The target is a translation elongation factor-like protein from a Marinimicrobia bacterium.

Target sequence: MKEEEIGYVSNFMGNISVVIIEMTSGTLETGDTVHFKGRTTDFSETVSSMQIDHESVDKVKKNDSLGLKVKNKVRKRDKVYKVVD

Starting antibody Fv, with each chain numbered sequentially from its first residue: VH: EVQLLESGGGVVQPGGSLRLSCAASGFSLSKNSMNWVRQAPGRGLEWVSAIKLYKGKIYYADSVKGRFTISRDNSKNTLYLQMNSLRAEDTAVYYCAKLDSYFTPGGSGEPVTYWGQGTLVTVSS VL: DIVMTQSPLSLPVTPGEPASISCRSSQSLVDSLDFNRLDWYLQKPGQSPQLLIYLGSYRASGVPDRFSGSGSGTDFTLKISRVEAEDVGVYYCMQSLEYPYTFGQGTRLEIK

Predicted starting complex, target first:
Amino acid sequence: MKEEEIGYVSNFMGNISVVIIEMTSGTLETGDTVHFKGRTTDFSETVSSMQIDHESVDKVKKNDSLGLKVKNKVRKRDKVYKVVD
Amino acid sequence: EVQLLESGGGVVQPGGSLRLSCAASGFSLSKNSMNWVRQAPGRGLEWVSAIKLYKGKIYYADSVKGRFTISRDNSKNTLYLQMNSLRAEDTAVYYCAKLDSYFTPGGSGEPVTYWGQGTLVTVSS
Amino acid sequence: DIVMTQSPLSLPVTPGEPASISCRSSQSLVDSLDFNRLDWYLQKPGQSPQLLIYLGSYRASGVPDRFSGSGSGTDFTLKISRVEAEDVGVYYCMQSLEYPYTFGQGTRLEIK
Repeated sequence: MKEEEIGYVSNFMGNISVVIIEMTSGTLETGDTVHFKGRTTDFSETVSSMQIDHESVDKVKKNDSLGLKVKNKVRKRDKVYKVVD
Repeated sequence: EVQLLESGGGVVQPGGSLRLSCAASGFSLSKNSMNWVRQAPGRGLEWVSAIKLYKGKIYYADSVKGRFTISRDNSKNTLYLQMNSLRAEDTAVYYCAKLDSYFTPGGSGEPVTYWGQGTLVTVSS
Repeated sequence: DIVMTQSPLSLPVTPGEPASISCRSSQSLVDSLDFNRLDWYLQKPGQSPQLLIYLGSYRASGVPDRFSGSGSGTDFTLKISRVEAEDVGVYYCMQSLEYPYTFGQGTRLEIK
């Protein structure tokens, strides 16, 4: 399984289970699989929906800041990878 | 401490113009979507306009389209509402507001609102 | 535009008793992350509005737990389990699903 680092977690809103991801390289689209990795974090999730500034988007790129709902806790500065074929 | 301070309200005749300002401190307008909301005396709240962080999109209520223009000056951290062709029904207290954002870096990412104290606009003959 | 309808519009309450305010939207407020884009505000006399509940059911920071929000889709309820004198004011629901953002007409809560 190959992965590209695409960004990092800048915040996690635990009450609503939303992570804020800062894109540092590459792109991310609905349907992609992301892998969150950090000291206490190691899980993958399929992107079903993304928002920028509370608006739905299908694709994000470098320098975008997006919201994504996740099933598991993440921590600030955890790395975000995109699973590639 | 976050503050939003509106100014520029006053009494104006129908057909006249006013420019409202909203000076922000404690946070950056360039990192947030901003709104104008108004309240006629004794009446409910009405959303007027927004300028979005994402792509700088701008939206207006139908009642003000073509007459009002929202803008911001990031170097002064100030939001504006240029109001032209004013009508009696535009009489209201105008609030500058940050209604929500989980955007960042450096932001909280939680839905948080900040409202100014409002500035009164009276349109009367 | 999404129409927001509140009831009742006037709500006299005896201190210590519960209160309930209904808000109905003309279409579903569920967004792409499955959140209900419905917020509740209180405007106390002479003050700017303040956020009580966001996304239908989450209490804003500093809001007492006697306030609760429930509902989904098109029907939402704000409840106050025991009304206190400081709770007087006008309560508004607002949808933030799409522009223009729209408010309910307001519910004036008064102590009788």

All the structures and binding effects described here are computed, and none has been measured.

The first design carries heavy-chain S108T, and the model suggests that this leaves affinity for the target about where it was. Ser108 sits in CDR-H3 and makes no lasting contact with the target. Threonine keeps the hydroxyl and adds a methyl group, but it finds no partner either. The starting sequence remains the working design.

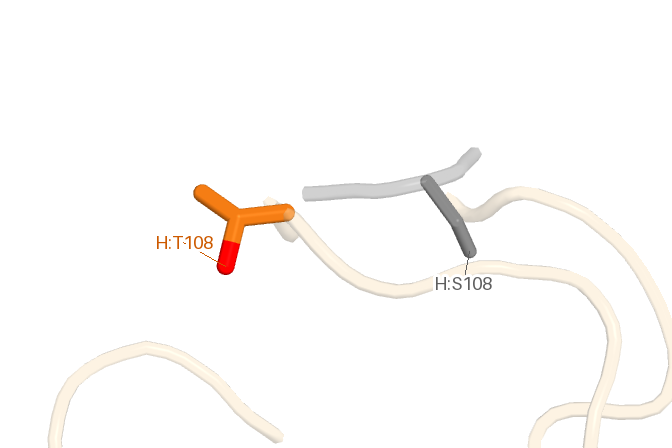
Heavy-chain S108T, with the old binder laid onto the new pose and no target residue near enough to draw; in the close-ups, the old side chain is gray, the new one orange and target residues blue. Only one of the repeated predictions is pictured each time, with dashes for its possible hydrogen bonds; the text counts only contacts that most of the models share.

With heavy-chain S101N, also in CDR-H3, the complex is likely no different in strength from that of the working design. Ser101 only grazes the target's His54, and the larger asparagine does not keep even that contact. Nearby, heavy-chain Phe103 gains packing against the target's Val18, while heavy-chain Tyr102 loses its hydrogen bond to the target's Gln51. These shifts may offset each other, and the mutation is not kept.

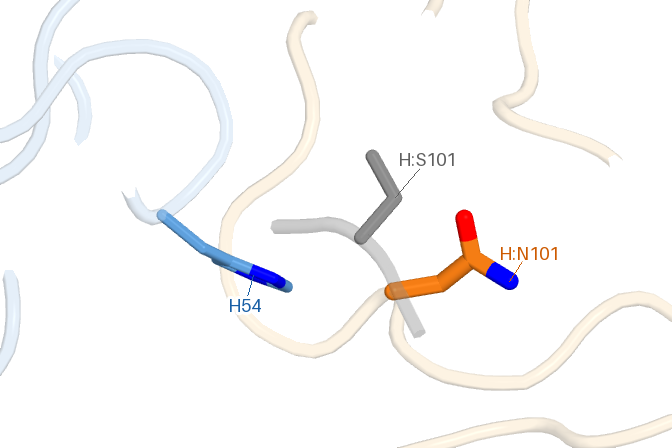
Heavy-chain S101N, shown with the target's His54.

If the binder acquires heavy-chain D100H, the complex is predicted to be about as stable as before. Asp100, in CDR-H3, hydrogen bonds to the target's His54 and lies against it, whereas histidine only brushes it. Other residues appear to compensate. Heavy-chain Ser101 now packs against His54, light-chain Arg37 gains a hydrogen bond to it, and the backbone of heavy-chain Gly107 bonds to the target's Lys76. The aspartate therefore looks replaceable, though with no net gain the working design keeps it.

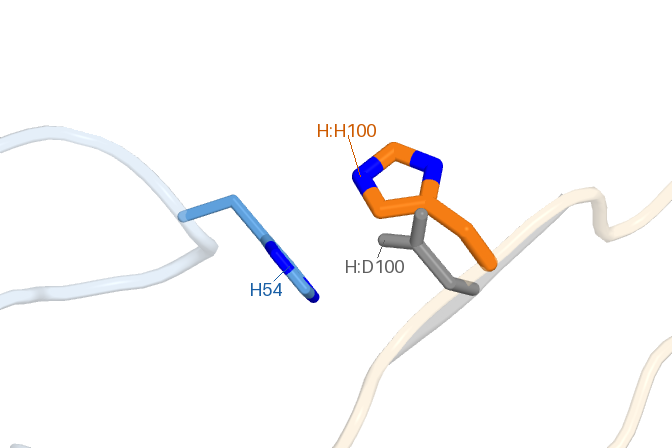
Heavy-chain D100H, shown with the target's His54.

The light-chain S32A variant shows poorer predicted binding. Ser32, in CDR-L1, hydrogen bonds to the target's Ser49 through its backbone and also bonds to the target's Gln51. Alanine keeps the backbone bond but has no hydroxyl, and the bond to Gln51 disappears. Because so little else changes, that polar contact is the likely reason for the drop. Ser32 stays.

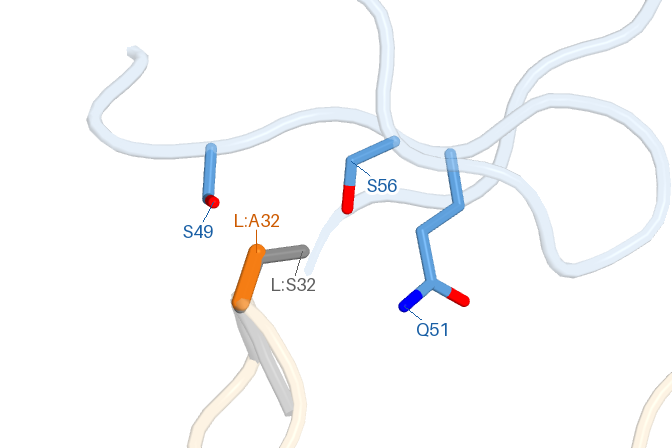
Light-chain S32A, shown with the target's Ser49, Gln51 and Ser56.

The model suggests that light-chain L55H lowers affinity for the target. Leu55, in CDR-L2, rests against the target's Ile16, a natural pairing of two aliphatic side chains. The more polar histidine makes no steady contact. Light-chain Arg37 gains a hydrogen bond to the target's His54, but the backbone of light-chain Leu33 loses its bond to the target's Lys69. Ile16 seems to prefer a nonpolar neighbor here, and the leucine is retained.

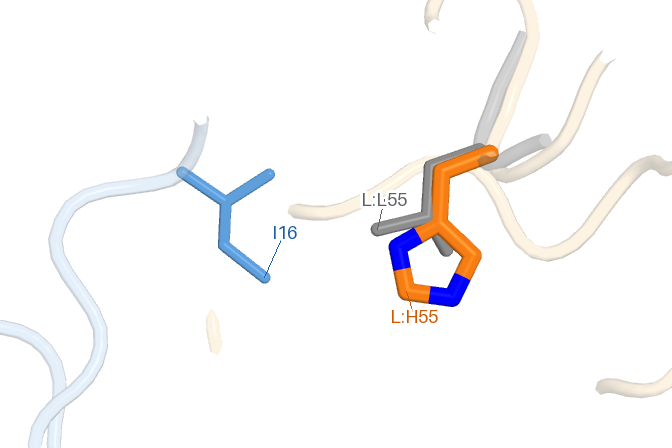
Light-chain L55H, shown with the target's Ile16.

The complex formed with heavy-chain L53S is likely about as tight as with the working design. This CDR-H2 residue holds the target's Asp53 through a backbone hydrogen bond, which survives the swap, and serine adds a second bond to the same aspartate. An extra hydrogen bond need not pay off, perhaps because both polar groups must give up bonds to water to form it. The mutation is set aside.

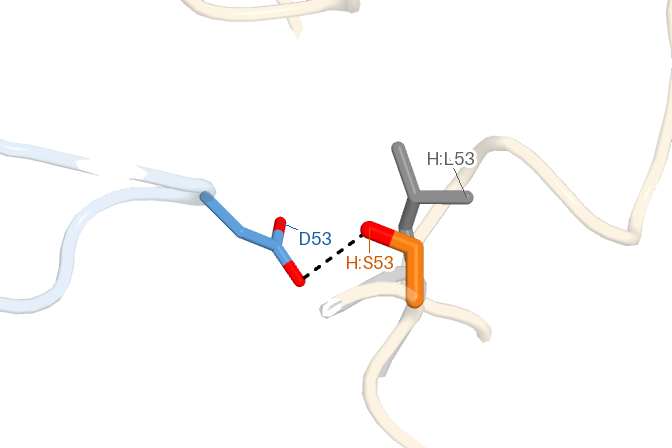
Heavy-chain L53S, shown with the target's Asp53.

Should the binder take on light-chain L33I, the complex is expected to be less stable. Leu33, in CDR-L1, packs against the target's Ser49 and Gln51, and its backbone hydrogen bonds to the target's Lys69. Isoleucine preserves the packing but loses the bond. The two side chains are isomers, but isoleucine branches right next to the backbone, which may keep the loop from lining up with Lys69. The working design is unchanged.

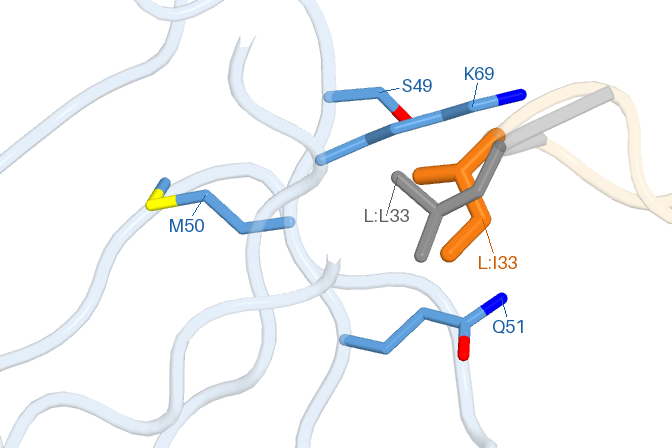
Light-chain L33I, shown with the target's Ser49, Met50, Gln51 and Lys69.

The heavy-chain G109N variant shows better predicted binding. Gly109, in CDR-H3, just reaches the target's Asn11, and asparagine extends this light contact across Asn11, Phe12, Met13 and Gly14. Heavy-chain Phe103 also gains packing on the target's Val18, while heavy-chain Tyr102 loses its bond to the target's Gln51. That same exchange brought no benefit with S101N, so the contacts do not clearly explain the gain. Replacing a flexible glycine may steady the loop. This variant becomes the working design.

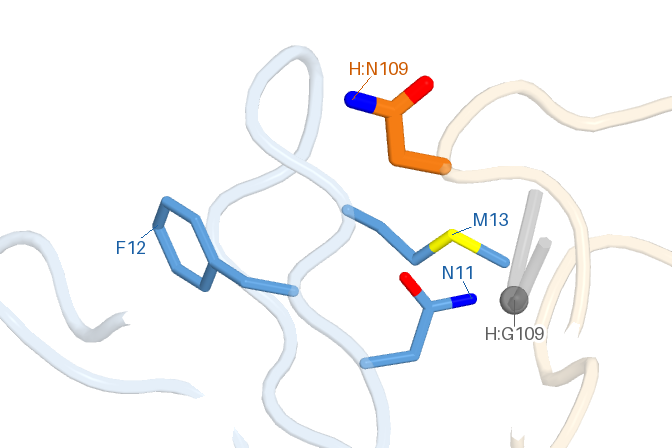
Heavy-chain G109N, with the old binder laid onto the new pose, shown with the target's Asn11, Phe12 and Met13.

The model suggests that light-chain R37F leaves affinity far lower than in the working design. Arg37, in CDR-L1, lies against the target's His54 and hydrogen bonds to its backbone. Phenylalanine still packs there but can offer neither the bond nor a positive charge. Heavy-chain Asp100 also ends up close to the target's Asp53, pairing two negative charges, and heavy-chain Tyr54 loses its packing on the target's Val57. The arginine probably both anchors this target loop and tempers the negative charge around it. It stays in place.

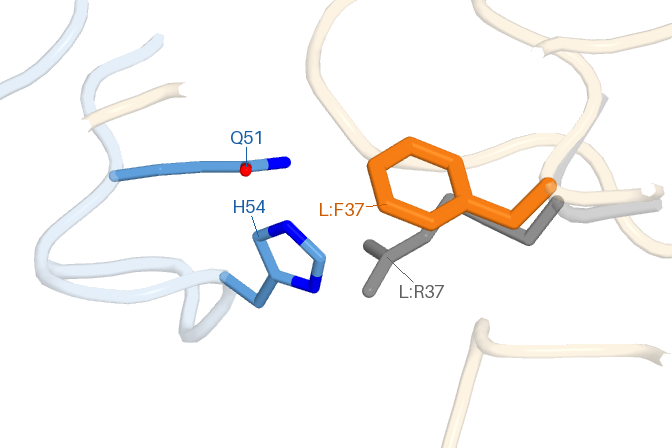
Light-chain R37F, shown with the target's Gln51 and His54.

A binder bearing light-chain S32D likely forms a complex no tighter or looser than the working design does. In the current pose, Ser32 hydrogen bonds to the target's Ser49 and Gln51, besides its backbone bond to Ser49. Aspartate keeps the backbone bond and the bond to Gln51, packs against Ser49 and reaches the target's Ser56 with a new hydrogen bond. Set beside the alanine result, this suggests that a small side chain able to bond to Gln51 is enough. The serine is kept.

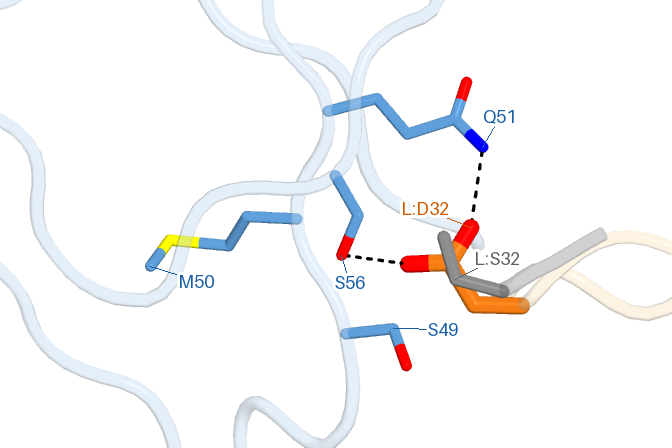
Light-chain S32D, shown with the target's Ser49, Met50, Gln51 and Ser56.

If the binder acquires light-chain L33F, the complex is predicted to be more stable. Where leucine packs only against the target's Ser49 and Gln51, phenylalanine also covers Val18, Met50, Gly67, Leu68 and Lys69. Unlike isoleucine, it preserves the backbone bond to Lys69. The broad ring probably fills a patch on the target's strands that leucine leaves partly open.

The surroundings shift too. Heavy-chain Tyr102 and light-chain Arg37 gain hydrogen bonds to the target's Gln51, while heavy-chain Phe103 loses its packing on Gln51 and light-chain Tyr58 loses its packing on the target's Asn15. Heavy-chain Asp100 now sits near the like charge of the target's Asp53. L33F joins G109N in the working design.

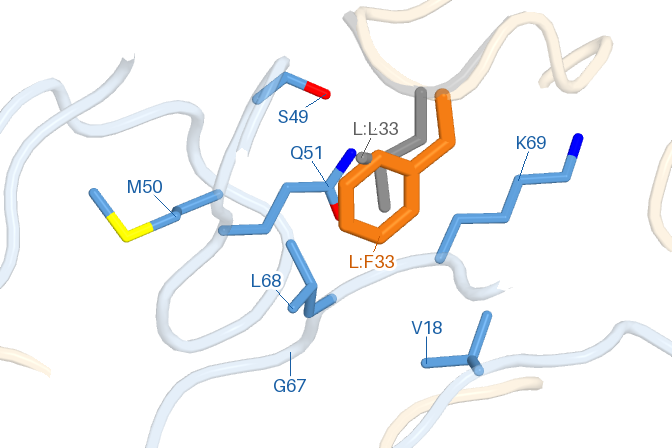
Light-chain L33F, shown with the target's Val18, Ser49, Met50, Gln51, Gly67, Leu68 and Lys69.

The heavy-chain D100Y variant shows better computed binding. In the working design, Asp100 packs against the target's His54 but lies close to the target's Asp53. Tyrosine is uncharged and makes only a glancing contact with the target's Ile16. Around it, heavy-chain Ser101 gains a hydrogen bond to His54, and heavy-chain Tyr102 packs on the target's Met13. Heavy-chain Thr104 trades its backbone bond to the target's Asn11 for a side-chain one. Heavy-chain Ser33 loses its bond to Asp53, and heavy-chain Phe103 loses contact with the target's Ile20.

Relief of charge repulsion is a plausible reason for the gain. Histidine at this position brought no benefit, but it was tried in the starting design, where the two aspartates were not in close contact. D100Y is carried forward.

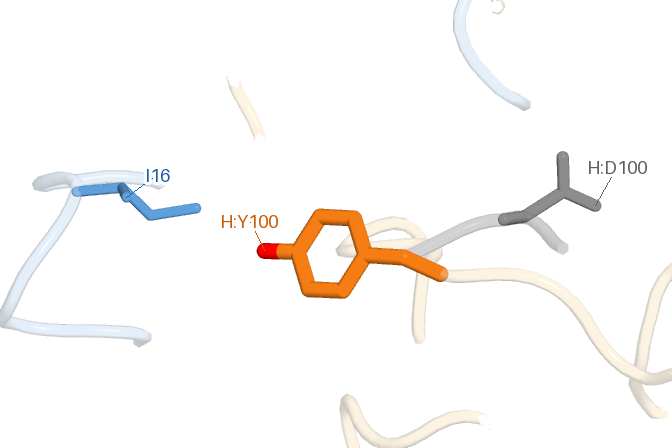
Heavy-chain D100Y, with the old binder laid onto the new pose, shown with the target's Ile16.

The model suggests that light-chain D31S reduces affinity for the target. Asp31, in CDR-L1, hydrogen bonds to the target's Gln51, and the shorter serine makes no lasting contact. Its neighbor, light-chain Ser32, loses the backbone bond to the target's Ser49 and gains a bond to the target's Ser56. Heavy-chain Ser33 recovers its bond to the target's Asp53, but that is evidently not enough. The carboxylate probably helps to seat the whole loop against Gln51, and Asp31 stays.

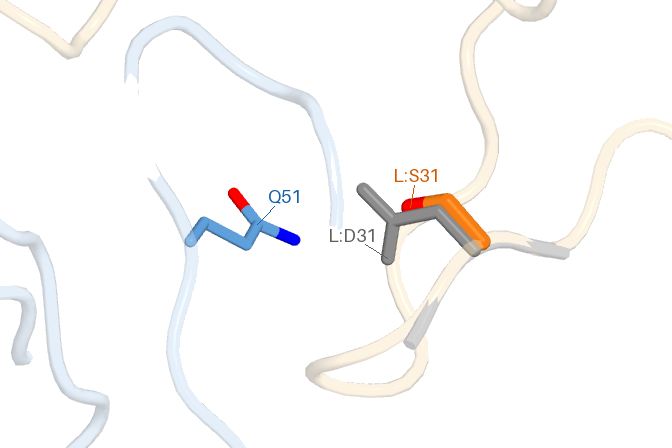
Light-chain D31S, shown with the target's Gln51.

With heavy-chain Y100M, the complex is likely much the same in strength as with the working design. Tyr100 only skims the target's Ile16, and methionine has no steady contact at all. Heavy-chain Ser33, Phe103 and Thr104 regain the contacts they lost with D100Y, while the backbone of heavy-chain Gly106 loses a bond to the target's Glu22. That methionine does as well supports the idea that removing the aspartate matters more than adding a ring. The working design keeps its tyrosine.

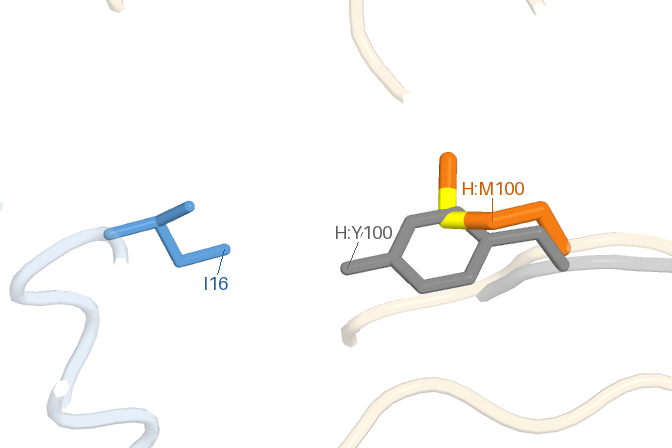
Heavy-chain Y100M, shown with the target's Ile16.

Given light-chain S32H, the complex is expected to be less stable. Histidine packs against the target's Ser56 but makes neither of serine's hydrogen bonds, to Ser49 and Gln51. The adjacent light-chain Asp31 loses its bond to Gln51 as well. CDR-H3 of the heavy chain rearranges, gaining contacts with the target's Ile20 and Asn11 and losing others with Met13 and Glu22. The ring seems too bulky for a spot that serine and aspartate both fit, so Ser32 is retained.

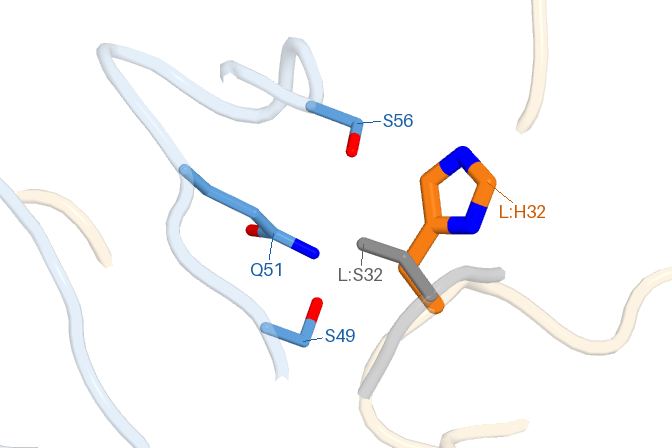
Light-chain S32H, shown with the target's Ser49, Gln51 and Ser56.

The best design overall combines heavy-chain D100Y + G109N with light-chain L33F. It is predicted to bind far better than the starting design, and its interface is modelled with confidence.

Final sequence: VH: EVQLLESGGGVVQPGGSLRLSCAASGFSLSKNSMNWVRQAPGRGLEWVSAIKLYKGKIYYADSVKGRFTISRDNSKNTLYLQMNSLRAEDTAVYYCAKLYSYFTPGGSNEPVTYWGQGTLVTVSS VL: DIVMTQSPLSLPVTPGEPASISCRSSQSLVDSFDFNRLDWYLQKPGQSPQLLIYLGSYRASGVPDRFSGSGSGTDFTLKISRVEAEDVGVYYCMQSLEYPYTFGQGTRLEIK

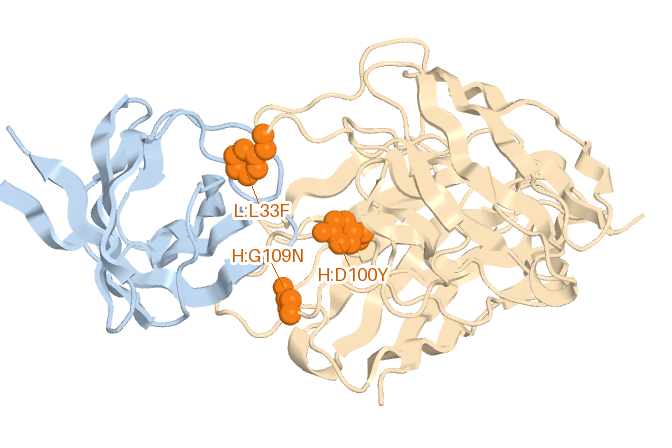
The whole final complex, with the target in pale blue, the binder in pale orange and the side chains that differ from the start as orange spheres.

Against this target, the predictions favor a binder that surrounds Gln51 with hydrogen-bonding groups and covers the neighboring strands with nonpolar ones. In the light chain, that means aspartate at 31, serine or aspartate at 32, and phenylalanine at 33, spread from the target's Ser49 and Gln51 to Val18 and Lys69. Light-chain Arg37 holds the target's His54, and its replacement causes the largest predicted loss. Light-chain Leu55 supplies a nonpolar partner for the target's Ile16, alongside Phe35 and Tyr58.

In the heavy chain, the predictions favor an uncharged tyrosine or methionine at 100 once light-chain Phe33 is present, and asparagine over glycine at 109. Heavy-chain Tyr102 and Phe103 provide broad packing, while Lys52, Tyr54 and Lys57 grip the target's Ile52, Asp53 and Glu55, though none of these five is tested by mutation. The swaps tried at heavy-chain 53, 101 and 108 make little predicted difference. The changes to avoid are those that break bonds to the target's Gln51 from light-chain 31 and 32, put isoleucine at light-chain 33 or histidine at light-chain 55, remove light-chain Arg37, or leave a negative charge beside the target's Asp53.